# Designing a minibinder against a calcineurin-like phosphoesterase

Histidine is the signature residue of this site, recurring in its helices and loops among leucines, lysines and aspartates. The target is a calcineurin-like phosphoesterase domain-containing protein from Hyphomicrobiales, and the design is a 70-residue minibinder.

Target sequence: MSFTRKWYTADLHLGHHGILRHCAATRPFDAVEDMDAAIVRRINDRVERDDILYVIGDFALSGDVEYIRHLFHEMHGRKILVLGNHDLDNKGRVSKTVRGLPWDQPPVHALETTDEGCRIYLHHYACRTWPAAHHGGYHLFGHSHGDLAPLGRSRDVGIDCADTHFAPLTFSEIKESLDV

Starting binder sequence: MLKDMTVEERSEKFKKEYNVFEIIKDNEGDYIVDFYRKDNPKDSIVLEVDGEKAEIDSPESAFRAWAKSQ

The effect of each substitution is inferred from modelling, so structures and outcomes alike are computed, not measured. Each mutant is made from the running best, initially the starting design, and compared with it.

## The binder's loops and strands

Is the D57E mutant predicted to be a stronger or weaker binder than the running best?

Prediction: Neither, about on par with it. The starting design has no reliable placement on the target, and the longer acid at this loop position finds no lasting partner. The binder keeps Asp57.

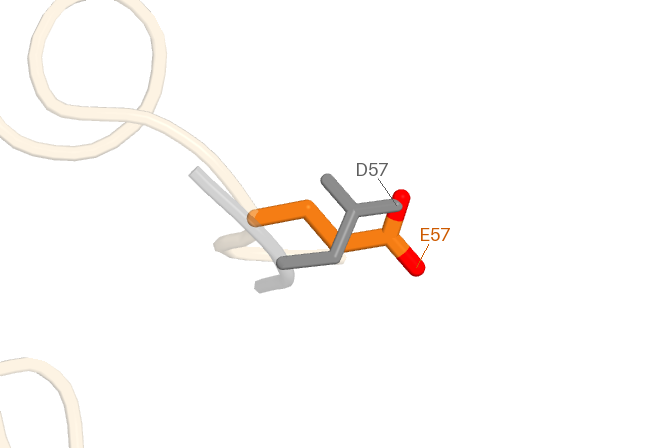
D57E, with the old side chain gray and the new one orange; target residues, blue in close-ups, are too distant to appear here. These views use one predicted model apiece and draw its polar contacts as dashes; a bond that most other predictions lack is treated as absent in the text.

How would D34E change the binder's modelled engagement with the target?

Prediction: It leaves engagement about the same. Glutamate extends the acid on the binder's second strand by one methylene group, but neither version docks convincingly, so there are no contacts to compare. The starting design stays.

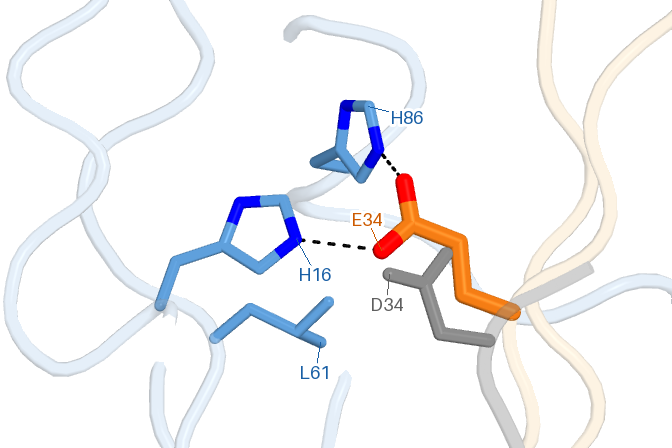
D34E, shown with target His16, Leu61 and His86.

Is the E48K mutant expected to be a stronger binder than the running best?

Prediction: No, weaker. The substitution reverses a charge on the binder's third strand. With the pose uncertain both before and after, contacts cannot explain the decline. The binder retains Glu48.

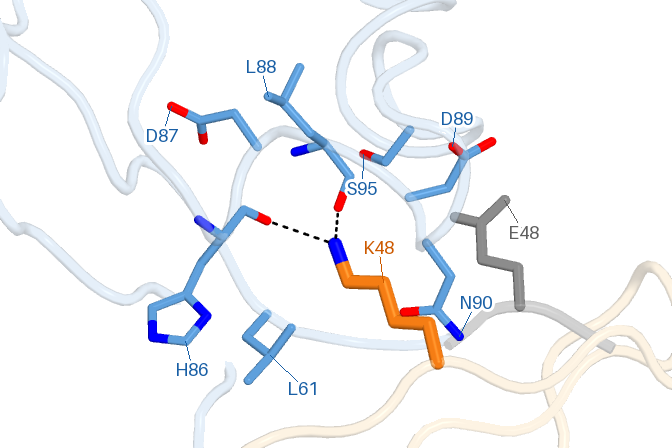
E48K amid target residues including His86, Asp89, Asn90 and Ser95.

Is the Y36Q mutant computed to bind more strongly or more weakly than the running best?

Prediction: Far more strongly. The binder now takes a defined position, in which Gln36 on its second strand just grazes target His22. So light a contact hardly accounts for the gain; possibly the bulky tyrosine ring obstructs this arrangement and the slimmer glutamine permits it. Y36Q is carried forward.

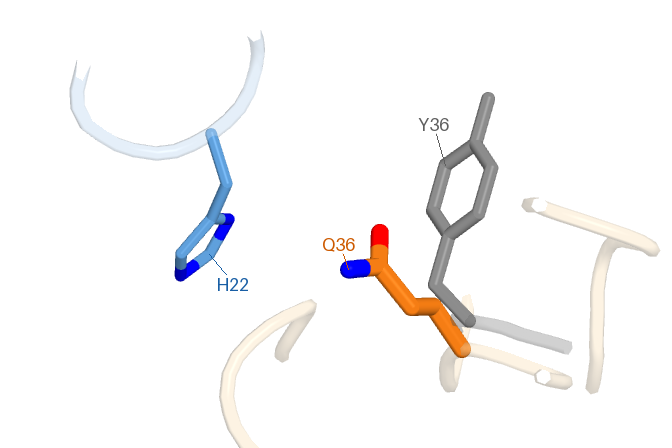
Y36Q beside target His22.

## Around target Lys96 and His86

How would E28D/V46I/Q70E change the binder's predicted engagement?

Prediction: It strengthens engagement. Binder Asp28, in a loop, keeps the glutamate's salt bridge to target Lys96. On the third strand, Ile46 rests against target His86 and shares a backbone hydrogen bond with target Asn90, as valine does. The binder's last residue, now Glu70, brushes target Lys91 as well as Asn90. These similar contacts do not reveal which substitution helps, and all three are kept.

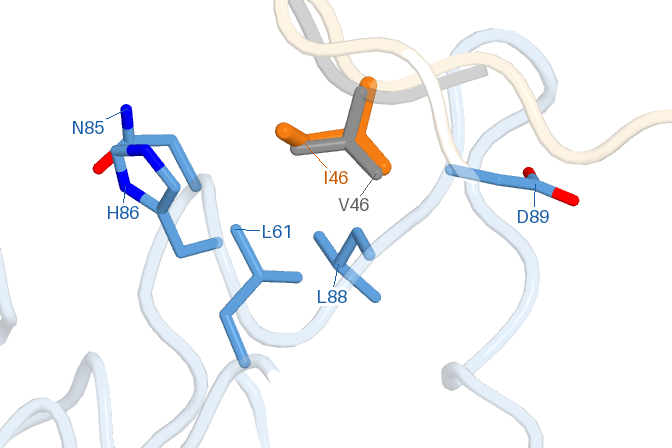
V46I with target Leu61, Asn85, His86, Leu88 and Asp89.

Is the D28L mutant predicted to be a stronger binder than the running best?

Prediction: No, weaker. Leucine has no charge to offer target Lys96 and makes no stable contact in place of the salt bridge. Binder Asp26 also loses its bridge to that lysine, and binder Asn27 its hydrogen bond to target Asp64. This suggests that an acid at position 28 helps seat the whole loop. Asp28 stays.

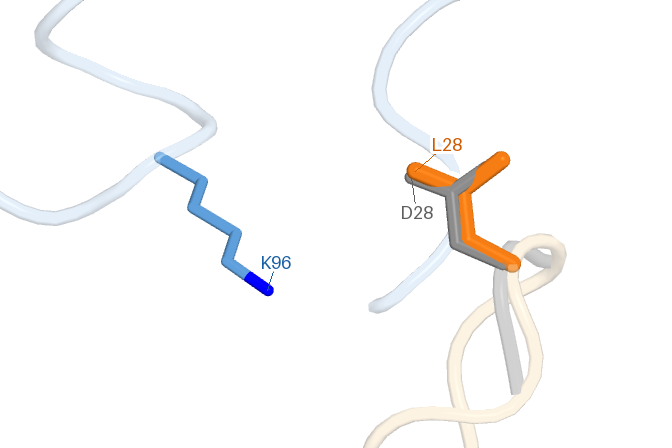
D28L and target Lys96.

On the updated design, is the D34E mutant expected to bind more strongly or more weakly than the running best?

Prediction: More strongly. Binder Asp34 hydrogen-bonds to target His86, whereas Glu34 reaches target His16 too. Carboxylates readily accept hydrogen bonds from histidine, and the added reach may help in this particular sequence, although it makes no apparent difference in the undocked starting design. Glu34 joins the running best.

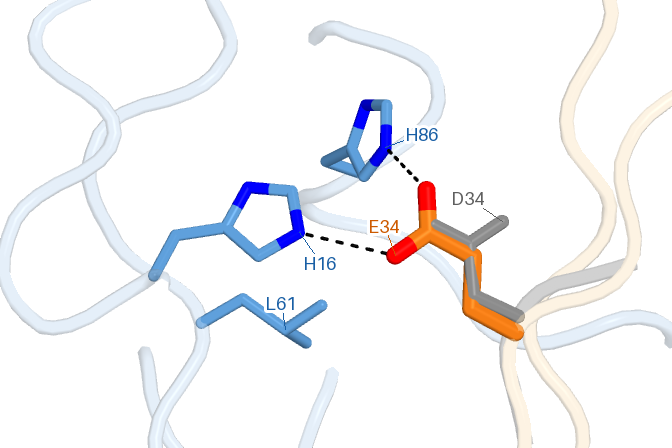
D34E near target His16, Leu61 and His86.

## The target's histidines and surrounding loops

What would F21Y/D26E do to the binder's computed engagement?

Prediction: It weakens engagement greatly. Both positions lie on the binder's first strand. Tyr21 preserves the phenylalanine's packing against target Gly18 and Arg21 and its backbone hydrogen bond to that arginine, adding hydrogen bonds to the backbone of target Gly18 and His22. Binder Glu26, like aspartate, lies against target Gly63 and pairs with Lys96. The contacts leave the drop unexplained, and neither substitution is kept.

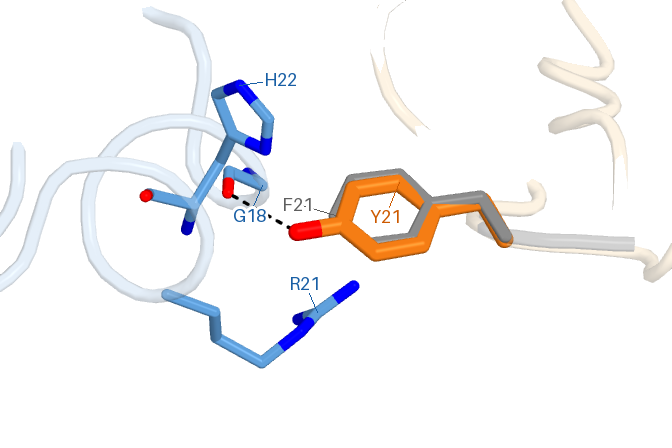
F21Y with target Gly18, Arg21 and His22.

Is the N27S/S69Q mutant modelled as a stronger binder than the running best?

Prediction: No, much weaker. In the binder's loop, Asn27 bonds backbone to backbone with target Gly63 and hydrogen-bonds to Asp64; serine only skims the glycine. On the binder's second helix, Ser69 hydrogen-bonds to target Asn90 and, through its backbone, to Lys91; glutamine merely brushes them. Both replacements are polar, but their lengths may not suit these bonds. Either could drive the loss, and both are discarded.

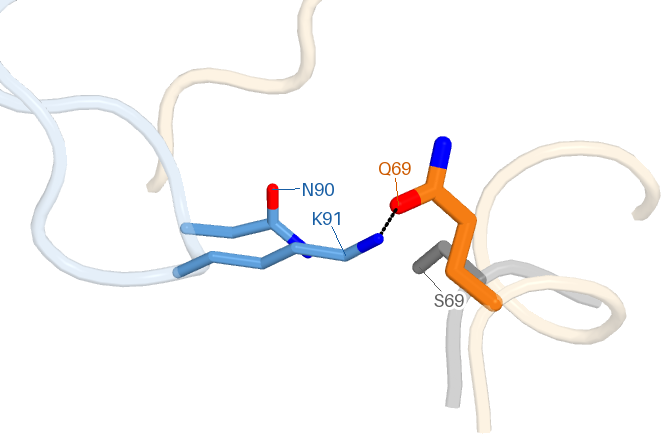
S69Q beside target Asn90 and Lys91.

Is the E34L mutant predicted to be a stronger or weaker binder than the running best?

Prediction: Weaker. Leucine sits against target His86, but its hydrocarbon side chain cannot reproduce the glutamate's hydrogen bonds to target His16 and His86. This patch appears to prefer a hydrogen-bond acceptor to packing alone. The binder keeps Glu34.

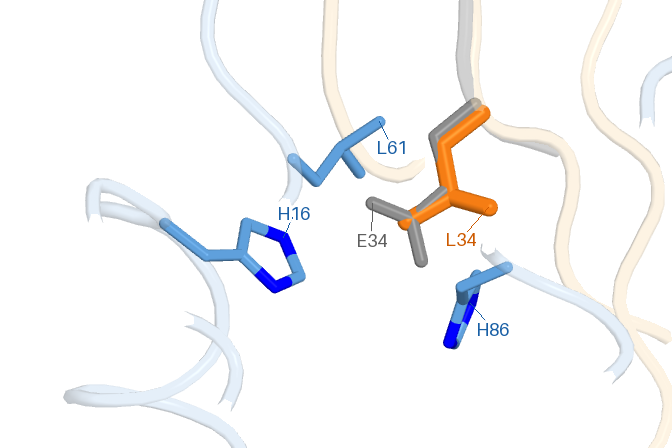
E34L with target His16, Leu61 and His86.

How would K13Y/K42H alter the binder's expected engagement?

Prediction: It strengthens engagement. Position 13, on the binder's first helix, has no persistent target contact as either residue. In a binder loop, Lys42 leans on target Ser144 and Asp147, forming a salt bridge with the latter. His42 instead nestles against target His143, Ser144 and His145, and hydrogen-bonds to target His22, Asp147 and the Ser144 backbone. A ring that both packs and hydrogen-bonds plausibly suits this spot, though its effect is not separated from that of K13Y. Both are carried forward.

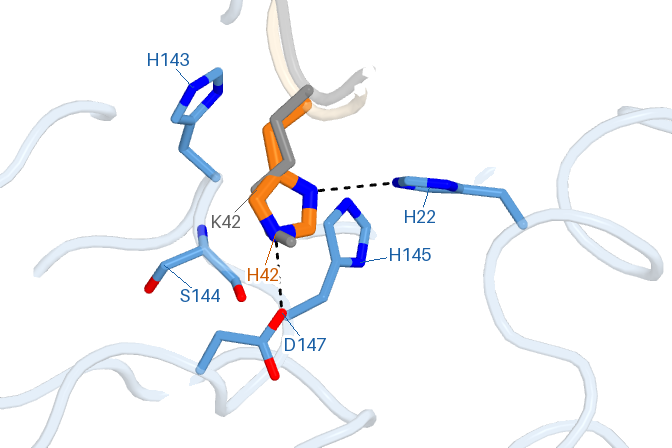
K42H among target His22, His143, Ser144, His145 and Asp147.

## Across the binder's sheet

Is the D26Q/P41N/L47Y mutant computed to be a stronger binder than the running best?

Prediction: No, far weaker. Binder Gln26 stays against target Gly63 but, being neutral, loses the Lys96 salt bridge. Binder Asn41, in a loop, and Tyr47, on the third strand, turn glancing contacts into packing against target His22 and Asn90, respectively.

Elsewhere, binder Ile32 and Glu48 gain packing against target Leu61 and Ser95, and binder His42 trades its hydrogen bond with target Ser144 for one with His143. Binder Ser69 loses its bonds to target Asn90 and Lys91. The added packing seemingly cannot repay the polar losses, but no single substitution can be blamed. None is kept.

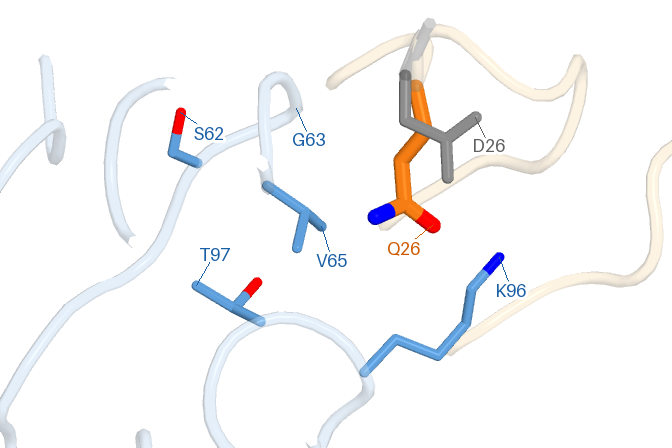
D26Q with target Ser62, Gly63, Val65, Lys96 and Thr97.

Is the E34D mutant expected to be a stronger or weaker binder than the running best?

Prediction: Neither, roughly level with it. Aspartate keeps the hydrogen bond to target His86 but gives up His16, and binder Ile46 loses its packing against target Leu61. Glutamate's earlier advantage thus seems to depend on the rest of the binder, which now includes Tyr13 and His42. Glu34 remains.

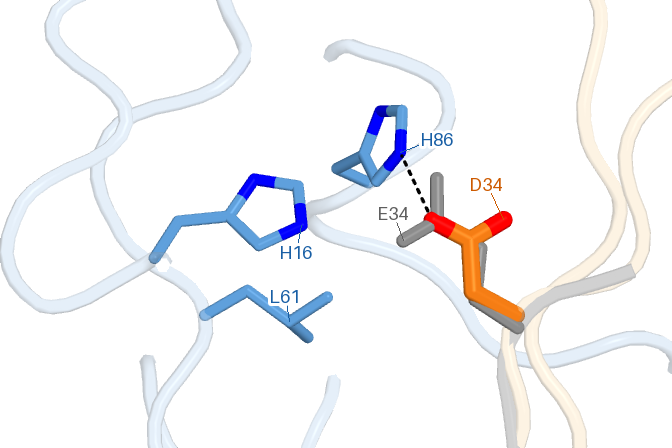
E34D near target His16, Leu61 and His86.

How would E22L/D26L/E34K change the binder's modelled engagement?

Prediction: It weakens engagement sharply. In the running best, Glu22 on the first strand hydrogen-bonds to target His16 and the Gly18 backbone, Asp26 pairs with target Lys96, and Glu34 bonds to target His16 and His86. With these acids turned hydrophobic or positive, no dependable pose remains. They probably help locate the binder, though their separate shares are unknown. The mutant is dropped.

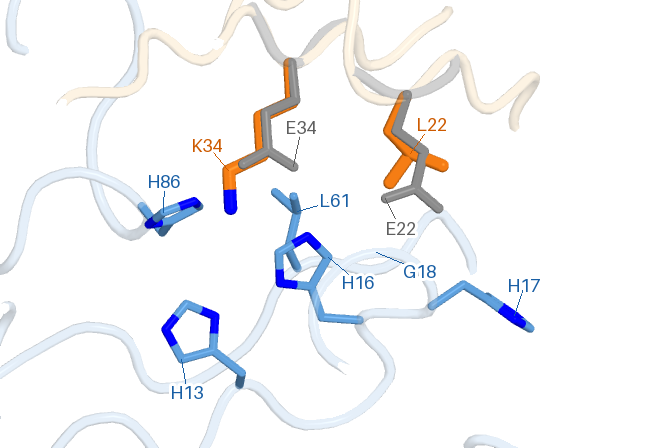
E34K and E22L, with the mutant laid onto the earlier design's pose near target His16, Gly18, Leu61 and His86.

Is the D26E mutant predicted to be a stronger binder than the running best?

Prediction: No, weaker. Either acid packs against target Gly63 and forms a salt bridge with Lys96, so the contacts offer no explanation. Perhaps the shorter aspartate fits with less strain or less loss of flexibility. D26E may therefore contribute to the F21Y/D26E result as well. The binder retains Asp26.

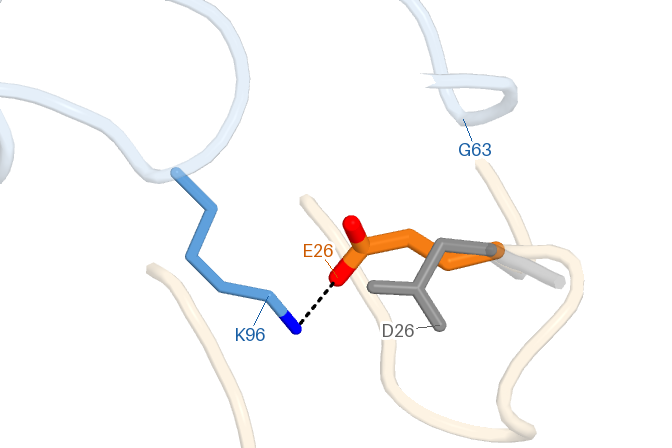
D26E beside target Gly63 and Lys96.

Is the Y18F mutant computed to bind more strongly or more weakly than the running best?

Prediction: Neither, about the same. On the binder's first strand, neither Tyr18 nor Phe18 stays in touch with the target, which is consistent with the hydroxyl mattering little. Tyr18 is left in place.

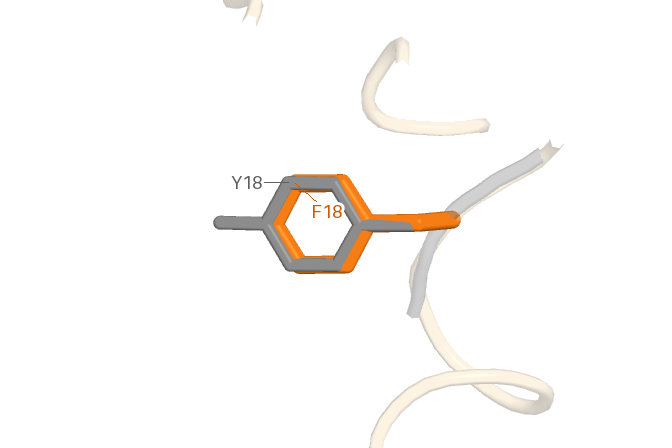
Y18F, with no target residue near enough to draw.

What would D26E/D28N/Q36A do to the binder's expected engagement?

Prediction: It weakens engagement. Binder Glu26 still meets target Gly63 and Lys96, but neutral Asn28 loses the bridge to that lysine, and Ala36 no longer grazes target His22. Binder Asn27 lets go of target Gly63 and Asp64, echoing the loop disturbance seen with D28L.

Binder Phe21 and Pro41 gain contacts with target His22, while binder His42 loses its hydrogen bond there and forms one through its backbone to target Asn85. Loosening near the lysine is a plausible cause, although D26E is unfavorable even alone. The running best is unchanged.

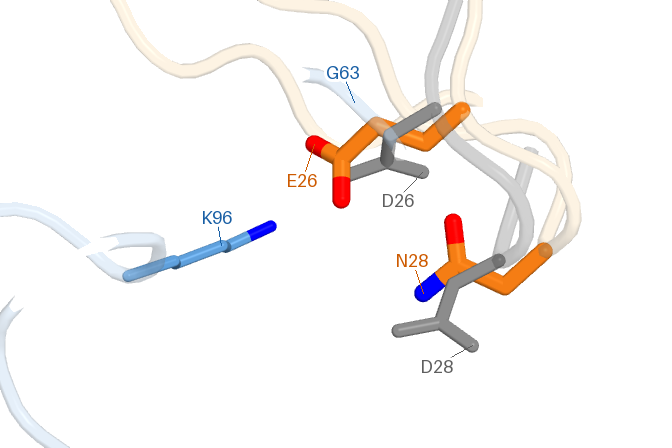
D26E and D28N with target Gly63 and Lys96.

Is the E22L/D28Y/E34L mutant modelled as a stronger binder than the running best?

Prediction: No, much weaker. The leucines remove the binder acids that hydrogen-bond to target His16, Gly18 and His86, and tyrosine removes a charged partner of target Lys96. The binder no longer settles in a clear position. This agrees with the separate losses from D28L and E34L, but does not isolate E22L. None of the substitutions is kept.

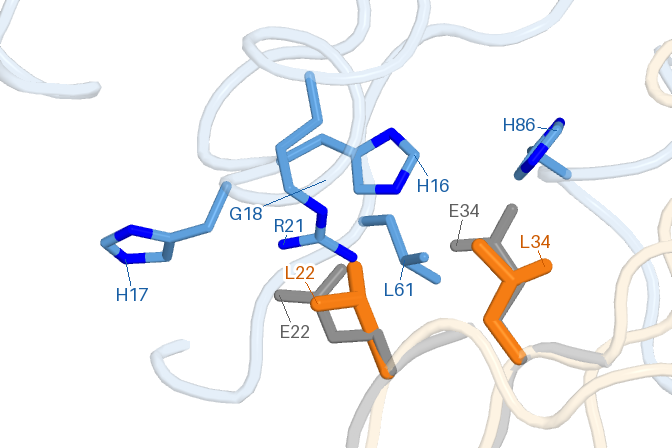
E22L and E34L, with the mutant superimposed on the earlier design's pose near target His16, Gly18, Arg21 and His86.

## The whole interface

The overall best design carries K13Y/E28D/D34E/Y36Q/K42H/V46I/Q70E. It is predicted to bind far better than the starting design, and its interface is modelled with confidence.

Final binder sequence: MLKDMTVEERSEYFKKEYNVFEIIKDNDGDYIVEFQRKDNPHDSIILEVDGEKAEIDSPESAFRAWAKSE

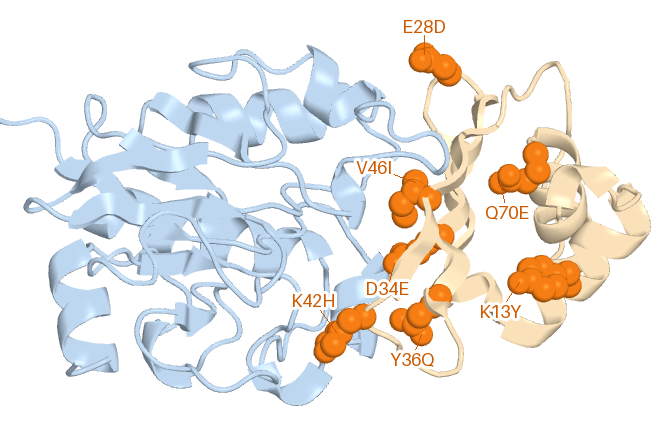
The final complex, with the target pale blue, the binder pale orange and side chains that differ from the start as orange spheres.

The predictions favor acids facing the target's lysine and histidines. Binder Asp26, Asp28 and Asp30 form salt bridges with target Lys96, and position 26 prefers aspartate to glutamate. Binder Glu22 and Glu34 accept hydrogen bonds around target His16 and His86, with aspartate serving about as well at 34 in the final sequence.

The favored design also has histidine at 42, against target His143 to His145, and compact polar residues at 27 and 69, although these positions are varied only alongside others. Glutamine is strongly preferred to tyrosine at binder position 36, and glutamate to lysine at 48 in the starting design. Nonpolar packing comes from binder Phe21 against target Gly18 and Arg21, Ile24 against target Leu61, Ile45 against target Asn90, and Ile46 against target Leu61 and His86.

The predictions argue against replacing the interface acids with neutral or positive side chains, and against disturbing the hydrogen bonds of binder Asn27 and Ser69. They also caution against assuming that a longer side chain of the same charge is harmless, or that added packing will make up for lost polar contacts.